# Fitting a nanobody to a STAS/SEC14 domain

The site on this STAS/SEC14 domain-containing protein from Chloroflexota posed a mixed chemical problem. Its helices presented valine, leucine and phenylalanine beside loops rich in charged and polar groups, so a binder had to cover a greasy patch while compensating its polar neighbours for the water they lost.

Target sequence: MEYSIAPSDDGKYIILKVVGQFGRQQALQYHLEAHRMGRQMGIDRFLLDFSEGRNTDTVLRHYTFVSQDMRHPEINLDARIAMLVNPYDHSHDFIEAMLKHEGVDVALFYDVQAAVAFLNKA

Starting nanobody: QVQLVESGGGLVQAGGSLRLSCTASGRTLDDYAIAWFRQAPGKERDRVSAIDWRVGYTWYHDSVKGRFTISRDNAKNTVYLQMNSLKPEDTAVYYCAATSDFFNSDPEAVDYWGQGTQVTVSS

Predicted starting complex, target first:
């Protein structure tokens, strides 16, 4: 598993890219790191690129991540979040649904240009 | 080895309903999801719905949300697909599948396939 976290070229959003297989502990780590960078740089918009990543956790561990780990106080629930995913990968549907229920401005995308357009809305 | 036997297919008029059943035998299903795939003529196999055996979490393809309901009966090792408000585009061979990866709808991630049951929806 490899990941990278950096601001976009225009500085308007944080890009998290994950490649390869990952689990609950690794997911919490890179989410916290991305949100810390956003806070430090004053950026509240995130492109989470999971299109080349695969979560290998069981359904139960995935549910625990969404219901407990995403409640970590360093996770910015006022952020706008675009999740770029592989069309066969449904592991992020839970995260999107729960975050939308909490009022977070989040959506899933299969196309990077659509994801960036969503992040750049006023 | 896991064996999957489907039943409940048939011919129905548009707007009608059918209930498919998939009974599993062999090993315990605790680490599996059971899914329904369908294949229309000239098309790829596409995942329609899935249920995780251990916790019962469900997934539906957007084309069937609100019309189809997946459920399980742990005592009978059986998964059901209740199909309501059927449309001609639902016509396909429906396959029961077992996979260890609930979140992956790629047919190549399937560990075991059933033989399939034909569903035909006439206009």
């Amino acid at each position: 598993m490899e990941y990278s976290i950096a601001p976009s070229d225009d500085g308007k959003y944080i890009i998290l890219k994950v490649v390869g297989q990952f689990g609950r502990q690794q997911a919490l780590q890179y989410h916290l790191e991305a949100h810390r960078m956003g806070r430090q740089m004053g950026i509240d918009r995130f492109l989470l690129d999971f299109s080349e990543g695969r979560n290998t956790d069981t359904v139960l561990r995935h549910y625990t991540f969404v219901s407990q780990d995403m409640r970590h106080p360093e996770i910015n629930l006022d952020a706008r979040i675009a999740m770029l995913v592989n069309p066969y990968d449904h592991s992020h549907d839970f995260i999107e649904a729960m975050l939308k229920h909490e009022g977070v401005d989040v959506a899933l995308f299969y196309d990077v240009q659509a994801a960036v357009a969503f992040l750049n809305k006023a | 080895q896991v064996q999957l036997v489907e039943s409940g297919g048939g011919l129905v008029q548009a707007g009608g309903s059918l209930r498919l059943s998939c009974t599993a035998s062999g090993r315990t299903l605790d680490d599996y999801a059971i899914a329904w795939f369908r294949q229309a003529p000239g098309k790829e196999r596409d995942r329609v719905s899935a249920i995780d055996w251990r916790v019962g979490y469900t997934w539906y393809h957007d084309s069937v949300k609100g019309r189809f309901t997946i459920s399980r009966d742990n005592a009978k090792n059986t998964v059901y697909l209740q199909m309501n408000s059927l449309k001609p585009e639902d016509t396909a061979v429906y396959y029961c599948a077992a996979t260890s990866d609930f979140f992956n709808s790629d047919p190549e991630a399937v560990d075991y396939w059933g033989q399939g049951t034909q569903v035909t929806v006439s206009s």

All structures and changes in binding described here were computed from modelled interfaces, and none was measured. Numbering is sequential along each chain, with no antibody scheme. Every mutation was in the nanobody, and each mutant was built on the best design so far and compared with it.

## Threonine in place of Asp52, isoleucine of Tyr57, glycine of Asp101 and lysine of Asn104

In CDR2, Asp52 and Tyr57 lay against target Val59, with Tyr57 also reaching target Phe94. In CDR3, Asp101 formed a salt bridge with target Arg54, while Asn104 grazed that arginine and target Tyr88. The four mutations were predicted to be severely damaging. No reliable pose emerged, but removing an acid and adding a lysine near an arginine may have been electrostatically costly.

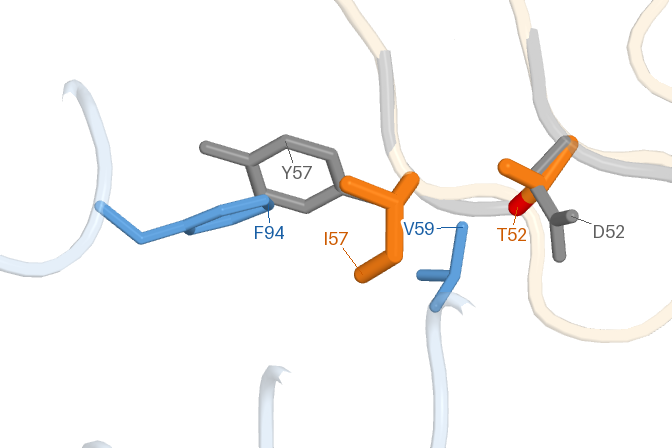
Isoleucine in place of Tyr57 and threonine in place of Asp52, overlaid on the earlier pose near target Val59 and Phe94, with old side chains gray, new ones orange and target residues blue. Only one of the repeated predictions is pictured each time, with dashes for its possible hydrogen bonds; the description keeps to bonds found in a majority of the models.

## Histidine in place of Phe103 and glutamate in place of Asp106

Phe103 of CDR3 nestled among target Val59, His62, His90 and Ser91, sharing a backbone hydrogen bond with His90, and Asp106 rested on target Tyr88. Changing both was predicted to be damaging. The mutant could not be placed with confidence, so its contacts offered no explanation.

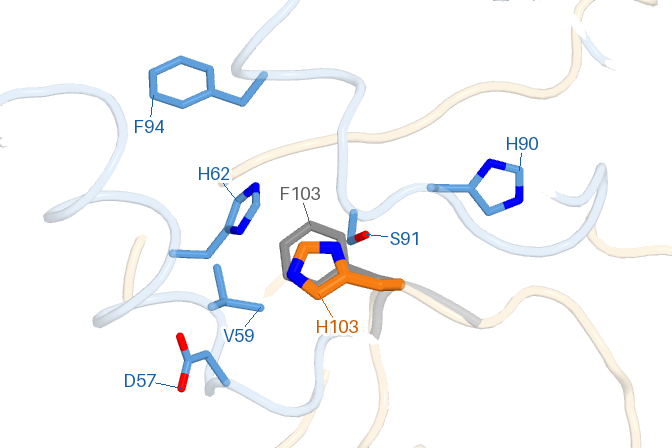
Histidine in place of Phe103, among target Val59, His62, His90 and Ser91.

## Arginine in place of Tyr57 and glycine in place of Asp101

Tyr57 covered target Val59 and Phe94, and Asp101 paired with target Arg54. The prediction was that these mutations were damaging. The pose was uncertain, though a charge on the hydrophobic patch and a lost salt bridge were both plausible causes.

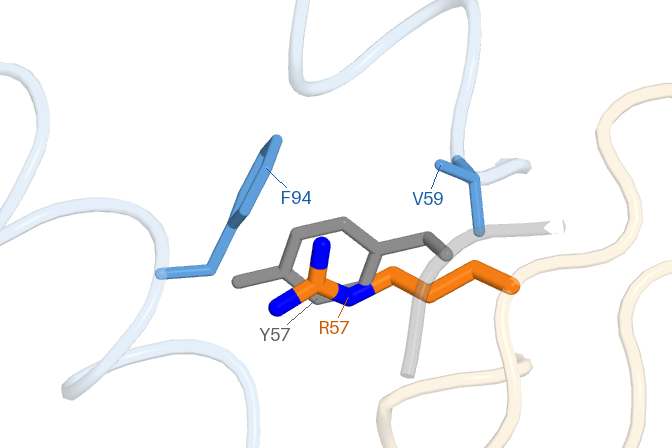
Arginine in place of Tyr57, beside target Val59 and Phe94.

## Glycine in place of Ser105 and arginine in place of Asp106

Ser105 hydrogen-bonded to target His90 and, backbone to backbone, to target Tyr88, which Asp106 also touched. This pair was predicted to be damaging and gave no dependable pose. Glycine may have loosened CDR3, or the reversed charge may have suited the site poorly.

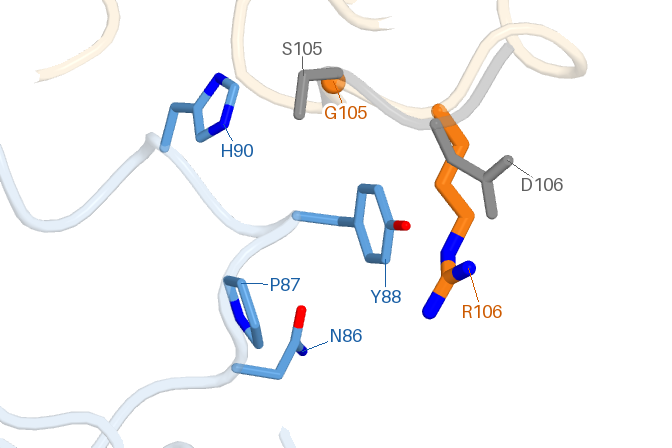
Glycine in place of Ser105 and arginine in place of Asp106, near target Tyr88 and His90.

## Phenylalanine in place of Tyr57 and glycine in place of Phe103

Both original rings met target Val59, and Phe103 also reached target His62, His90 and Ser91. The combination came out as strongly damaging in the prediction, with no settled pose. Deleting a whole ring probably cost more than trimming a hydroxyl, although the two were not separated.

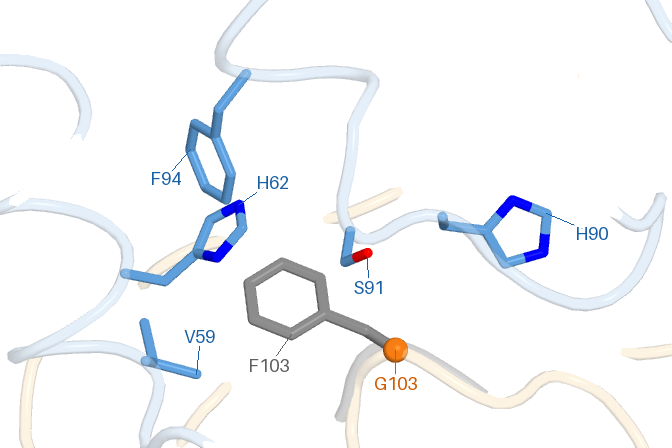
Glycine in place of Phe103, overlaid on the earlier pose near target Val59, His62 and His90.

## Tryptophan in place of Asp52 and glutamate in place of Asp106

These aspartates touched target Val59 and Tyr88, respectively. Replacing them was predicted to be damaging. An indole may have been too bulky beside the target helix, but there was no trustworthy pose to confirm it.

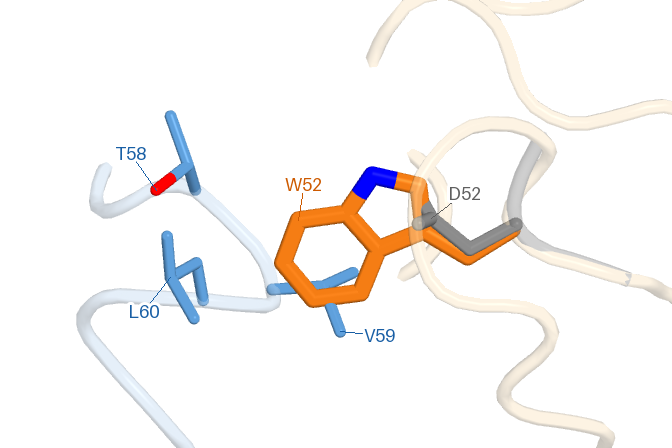
Tryptophan in place of Asp52, overlaid on the earlier pose near target Thr58, Val59 and Leu60.

## Aspartate in place of Ser105 and glycine in place of Asp106

Ser105 and Asp106 held the target loop bearing Tyr88 and His90. In effect the mutations moved the acid back one position, which was predicted to be damaging. The geometry remained unresolved; perhaps aspartate could not reproduce the serine's hydrogen bonding.

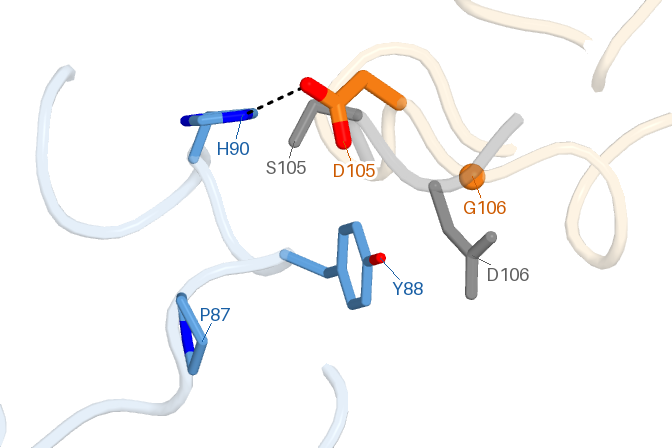
Aspartate in place of Ser105 and glycine in place of Asp106, near target Tyr88 and His90.

## Asparagine in place of Asp52, phenylalanine of Tyr57, leucine of Phe103 and aspartate of Ser105

The first three residues surrounded target Val59, while Ser105 bonded to target Tyr88 and His90. Together the mutations were predicted to be very damaging. No clear pose resulted, possibly because the helix and loop contacts were disturbed at once.

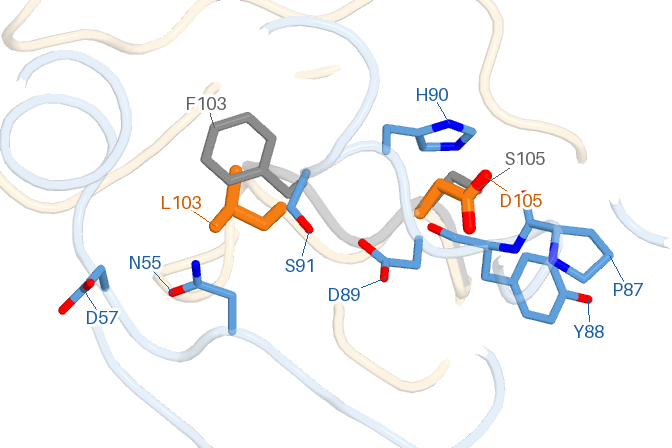
Leucine in place of Phe103 and aspartate in place of Ser105, overlaid on the earlier pose near target Tyr88, His90 and Ser91.

## Arginine in place of Tyr57, isoleucine of Trp59, tyrosine of Phe103 and phenylalanine of Asp106

Trp59 of CDR2 leaned on target His90, Tyr57 and Phe103 on target Val59, and Asp106 on target Tyr88. A severely damaging effect was predicted. The binder's position was uncertain, and altering three aromatic contacts together may have spoiled the fit.

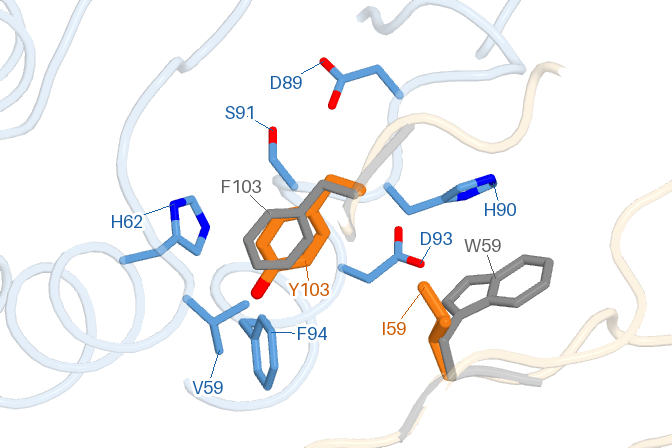
Tyrosine in place of Phe103 and isoleucine in place of Trp59, overlaid on the earlier pose near target Val59, His62 and His90.

## Asparagine in place of Asp101 and tryptophan in place of Ser105

Asp101 supplied the countercharge to target Arg54, and Ser105 sat against target His90. These mutations were predicted to be highly damaging. Without a firm pose, the cause could only be inferred: a neutralized salt bridge, crowding by the indole, or both.

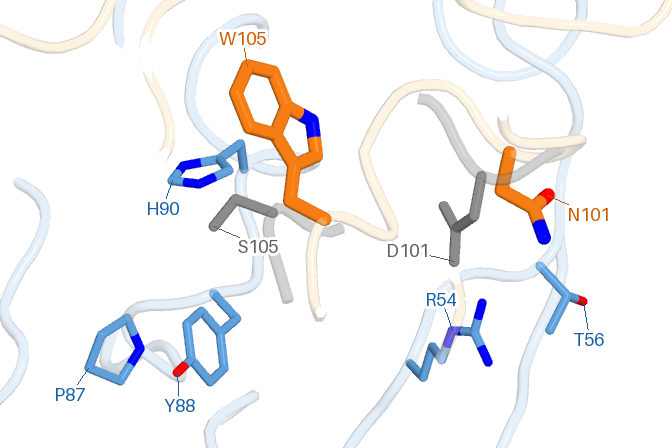
Tryptophan in place of Ser105 and asparagine in place of Asp101, overlaid on the earlier pose near target Arg54, Tyr88 and His90.

## Lysine in place of Arg54 and threonine in place of Ser105

The binder's own Arg54, in CDR2, made no lasting contact, whereas Ser105 bonded to target Tyr88 and His90. The pair was predicted to be damaging, conservative though it was. Threonine's extra methyl may have fitted poorly, but the pose was too uncertain to tell. The starting nanobody remained the best design so far.

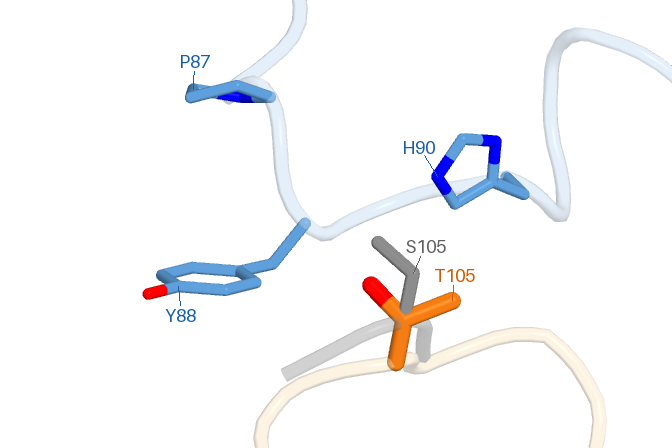
Threonine in place of Ser105, near target Pro87, Tyr88 and His90.

## Glutamate in place of Asp101 and tyrosine in place of Asn104

Asp101 bridged to target Arg54, and Asn104 only brushed target Arg54 and Tyr88. The two mutations were predicted to be advantageous, making this the best design so far.

Glu101 kept the salt bridge. Tyr104 lay against target Arg54, Asn55 and Asp89 and hydrogen-bonded to the Asn55 backbone, while binder Asp106 gained its own salt bridge to target Arg54. The ring probably filled underused space, though the longer acid may also have contributed.

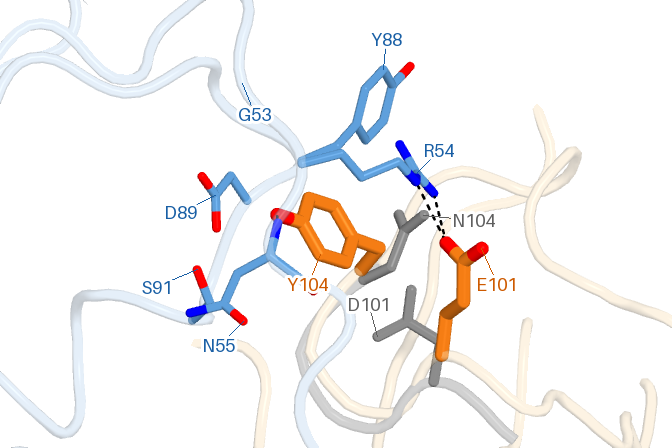
Tyrosine in place of Asn104 and glutamate in place of Asp101, near target Arg54, Asn55 and Asp89.

## Glutamate in place of Arg54, isoleucine of Val55, histidine of Phe103 and glutamate of Asp106

With Glu101 and Tyr104 present, binder Arg54 still lacked a steady partner, and Val55 touched target Val59 and Leu60. Phe103 sat among target Val59, His62, His90 and Ser91, and Asp106 engaged target Arg54 and Tyr88. This set was predicted to be advantageous, and all four mutations were carried forward.

Glu54 now met target Leu60, and Ile55 stayed on target Val59. His103 retained most of the old ring's contacts and the backbone bond to target His90, adding a hydrogen bond to the backbone of target Asp57. Glu106 kept both partners, and Tyr104 reached target Tyr88. His103 and Glu106 had been predicted to be damaging in the starting nanobody, so either their effect depended on their neighbours or the CDR2 mutations outweighed it.

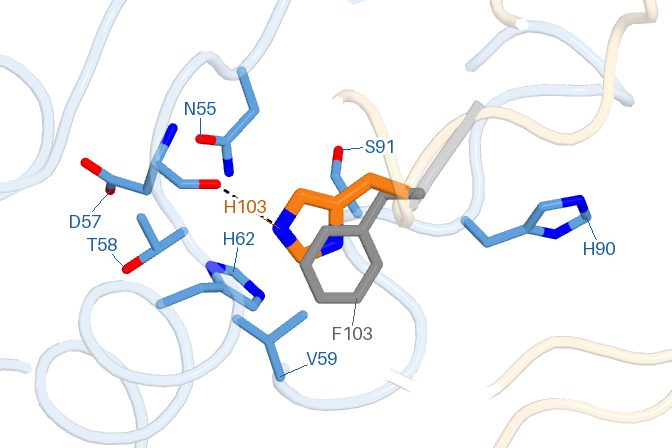
Histidine in place of Phe103, among target Asp57, Val59, His62 and His90.

## Isoleucine in place of Asp52 and tryptophan in place of Phe102

Asp52 by now only skimmed target Val59, on which Phe102 of CDR3 rested. The larger, hydrophobic replacements were predicted to be severely damaging and were dropped. No convincing pose was found; the space around that valine may already have been full.

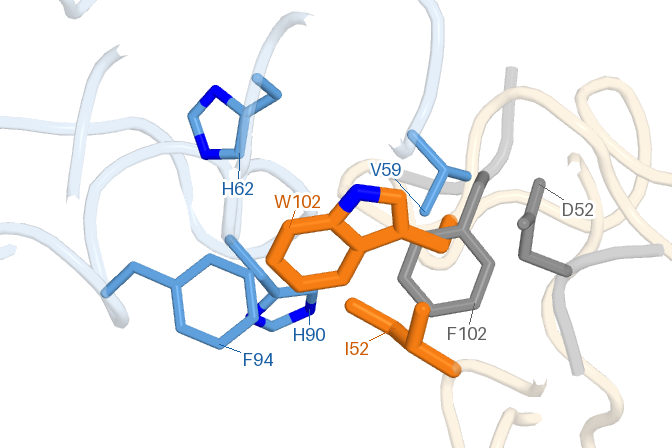
Tryptophan in place of Phe102 and isoleucine in place of Asp52, near target Val59, His62 and Phe94.

## Glycine in place of Ala33 and glutamate in place of Trp53

Neither Ala33 in CDR1 nor Trp53 in CDR2 touched the target consistently. Their replacement was predicted to be strongly advantageous, and both mutations were kept.

Gly33 still made no steady contact and Glu53 merely grazed target Thr58, but binder Glu54 gained a hydrogen bond to that threonine. These contacts hardly explained so large a gain. Removing bulk may have let CDR2 settle more comfortably.

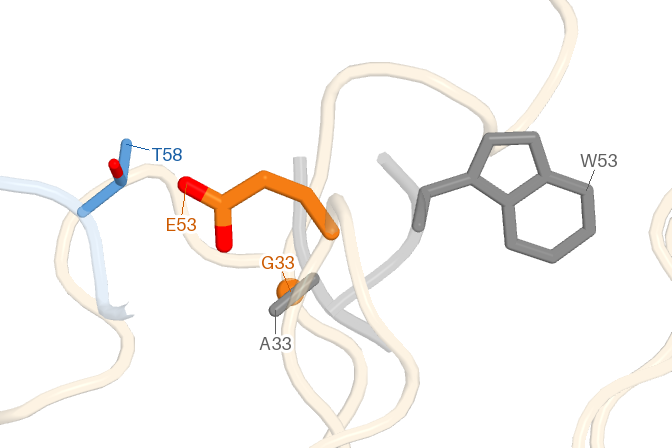
Glutamate in place of Trp53 and glycine in place of Ala33, with target Thr58.

## The resulting design and what the target wants

That last mutant was the best overall, with a confidently modelled interface and predicted binding far better than at the start.

Final nanobody: QVQLVESGGGLVQAGGSLRLSCTASGRTLDDYGIAWFRQAPGKERDRVSAIDEEIGYTWYHDSVKGRFTISRDNAKNTVYLQMNSLKPEDTAVYYCAATSEFHYSEPEAVDYWGQGTQVTVSS

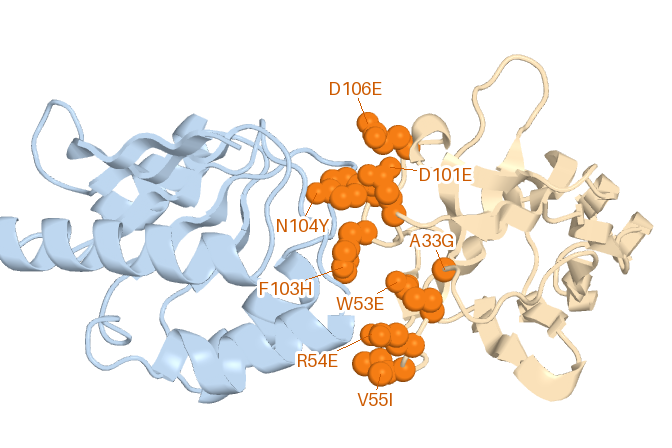
The final complex, with the target pale blue, the binder pale orange and side chains that differ from the start as orange spheres.

The predictions favored a snug collar around target Val59, made of binder Asp52, aliphatic Ile55 and the rings of Tyr57, Phe102 and His103. Along the target's Tyr88 and His90 loop they favored aromatic Trp59, small hydrogen-bonding Ser105, and backbone pairing from positions 103 and 105. Target Arg54 was best served by acids at binder 101 and 106 with tyrosine at 104. The best design also had glutamates at 53 and 54 near target Thr58, together with glycine at 33.

The predictions disfavored combinations that removed the charge at 101 or the ring at 103, enlarged Phe102, or replaced Asp52, Tyr57 or Ser105. Since every mutant carried several mutations, these preferences apply to combinations and remain inferences for any single position.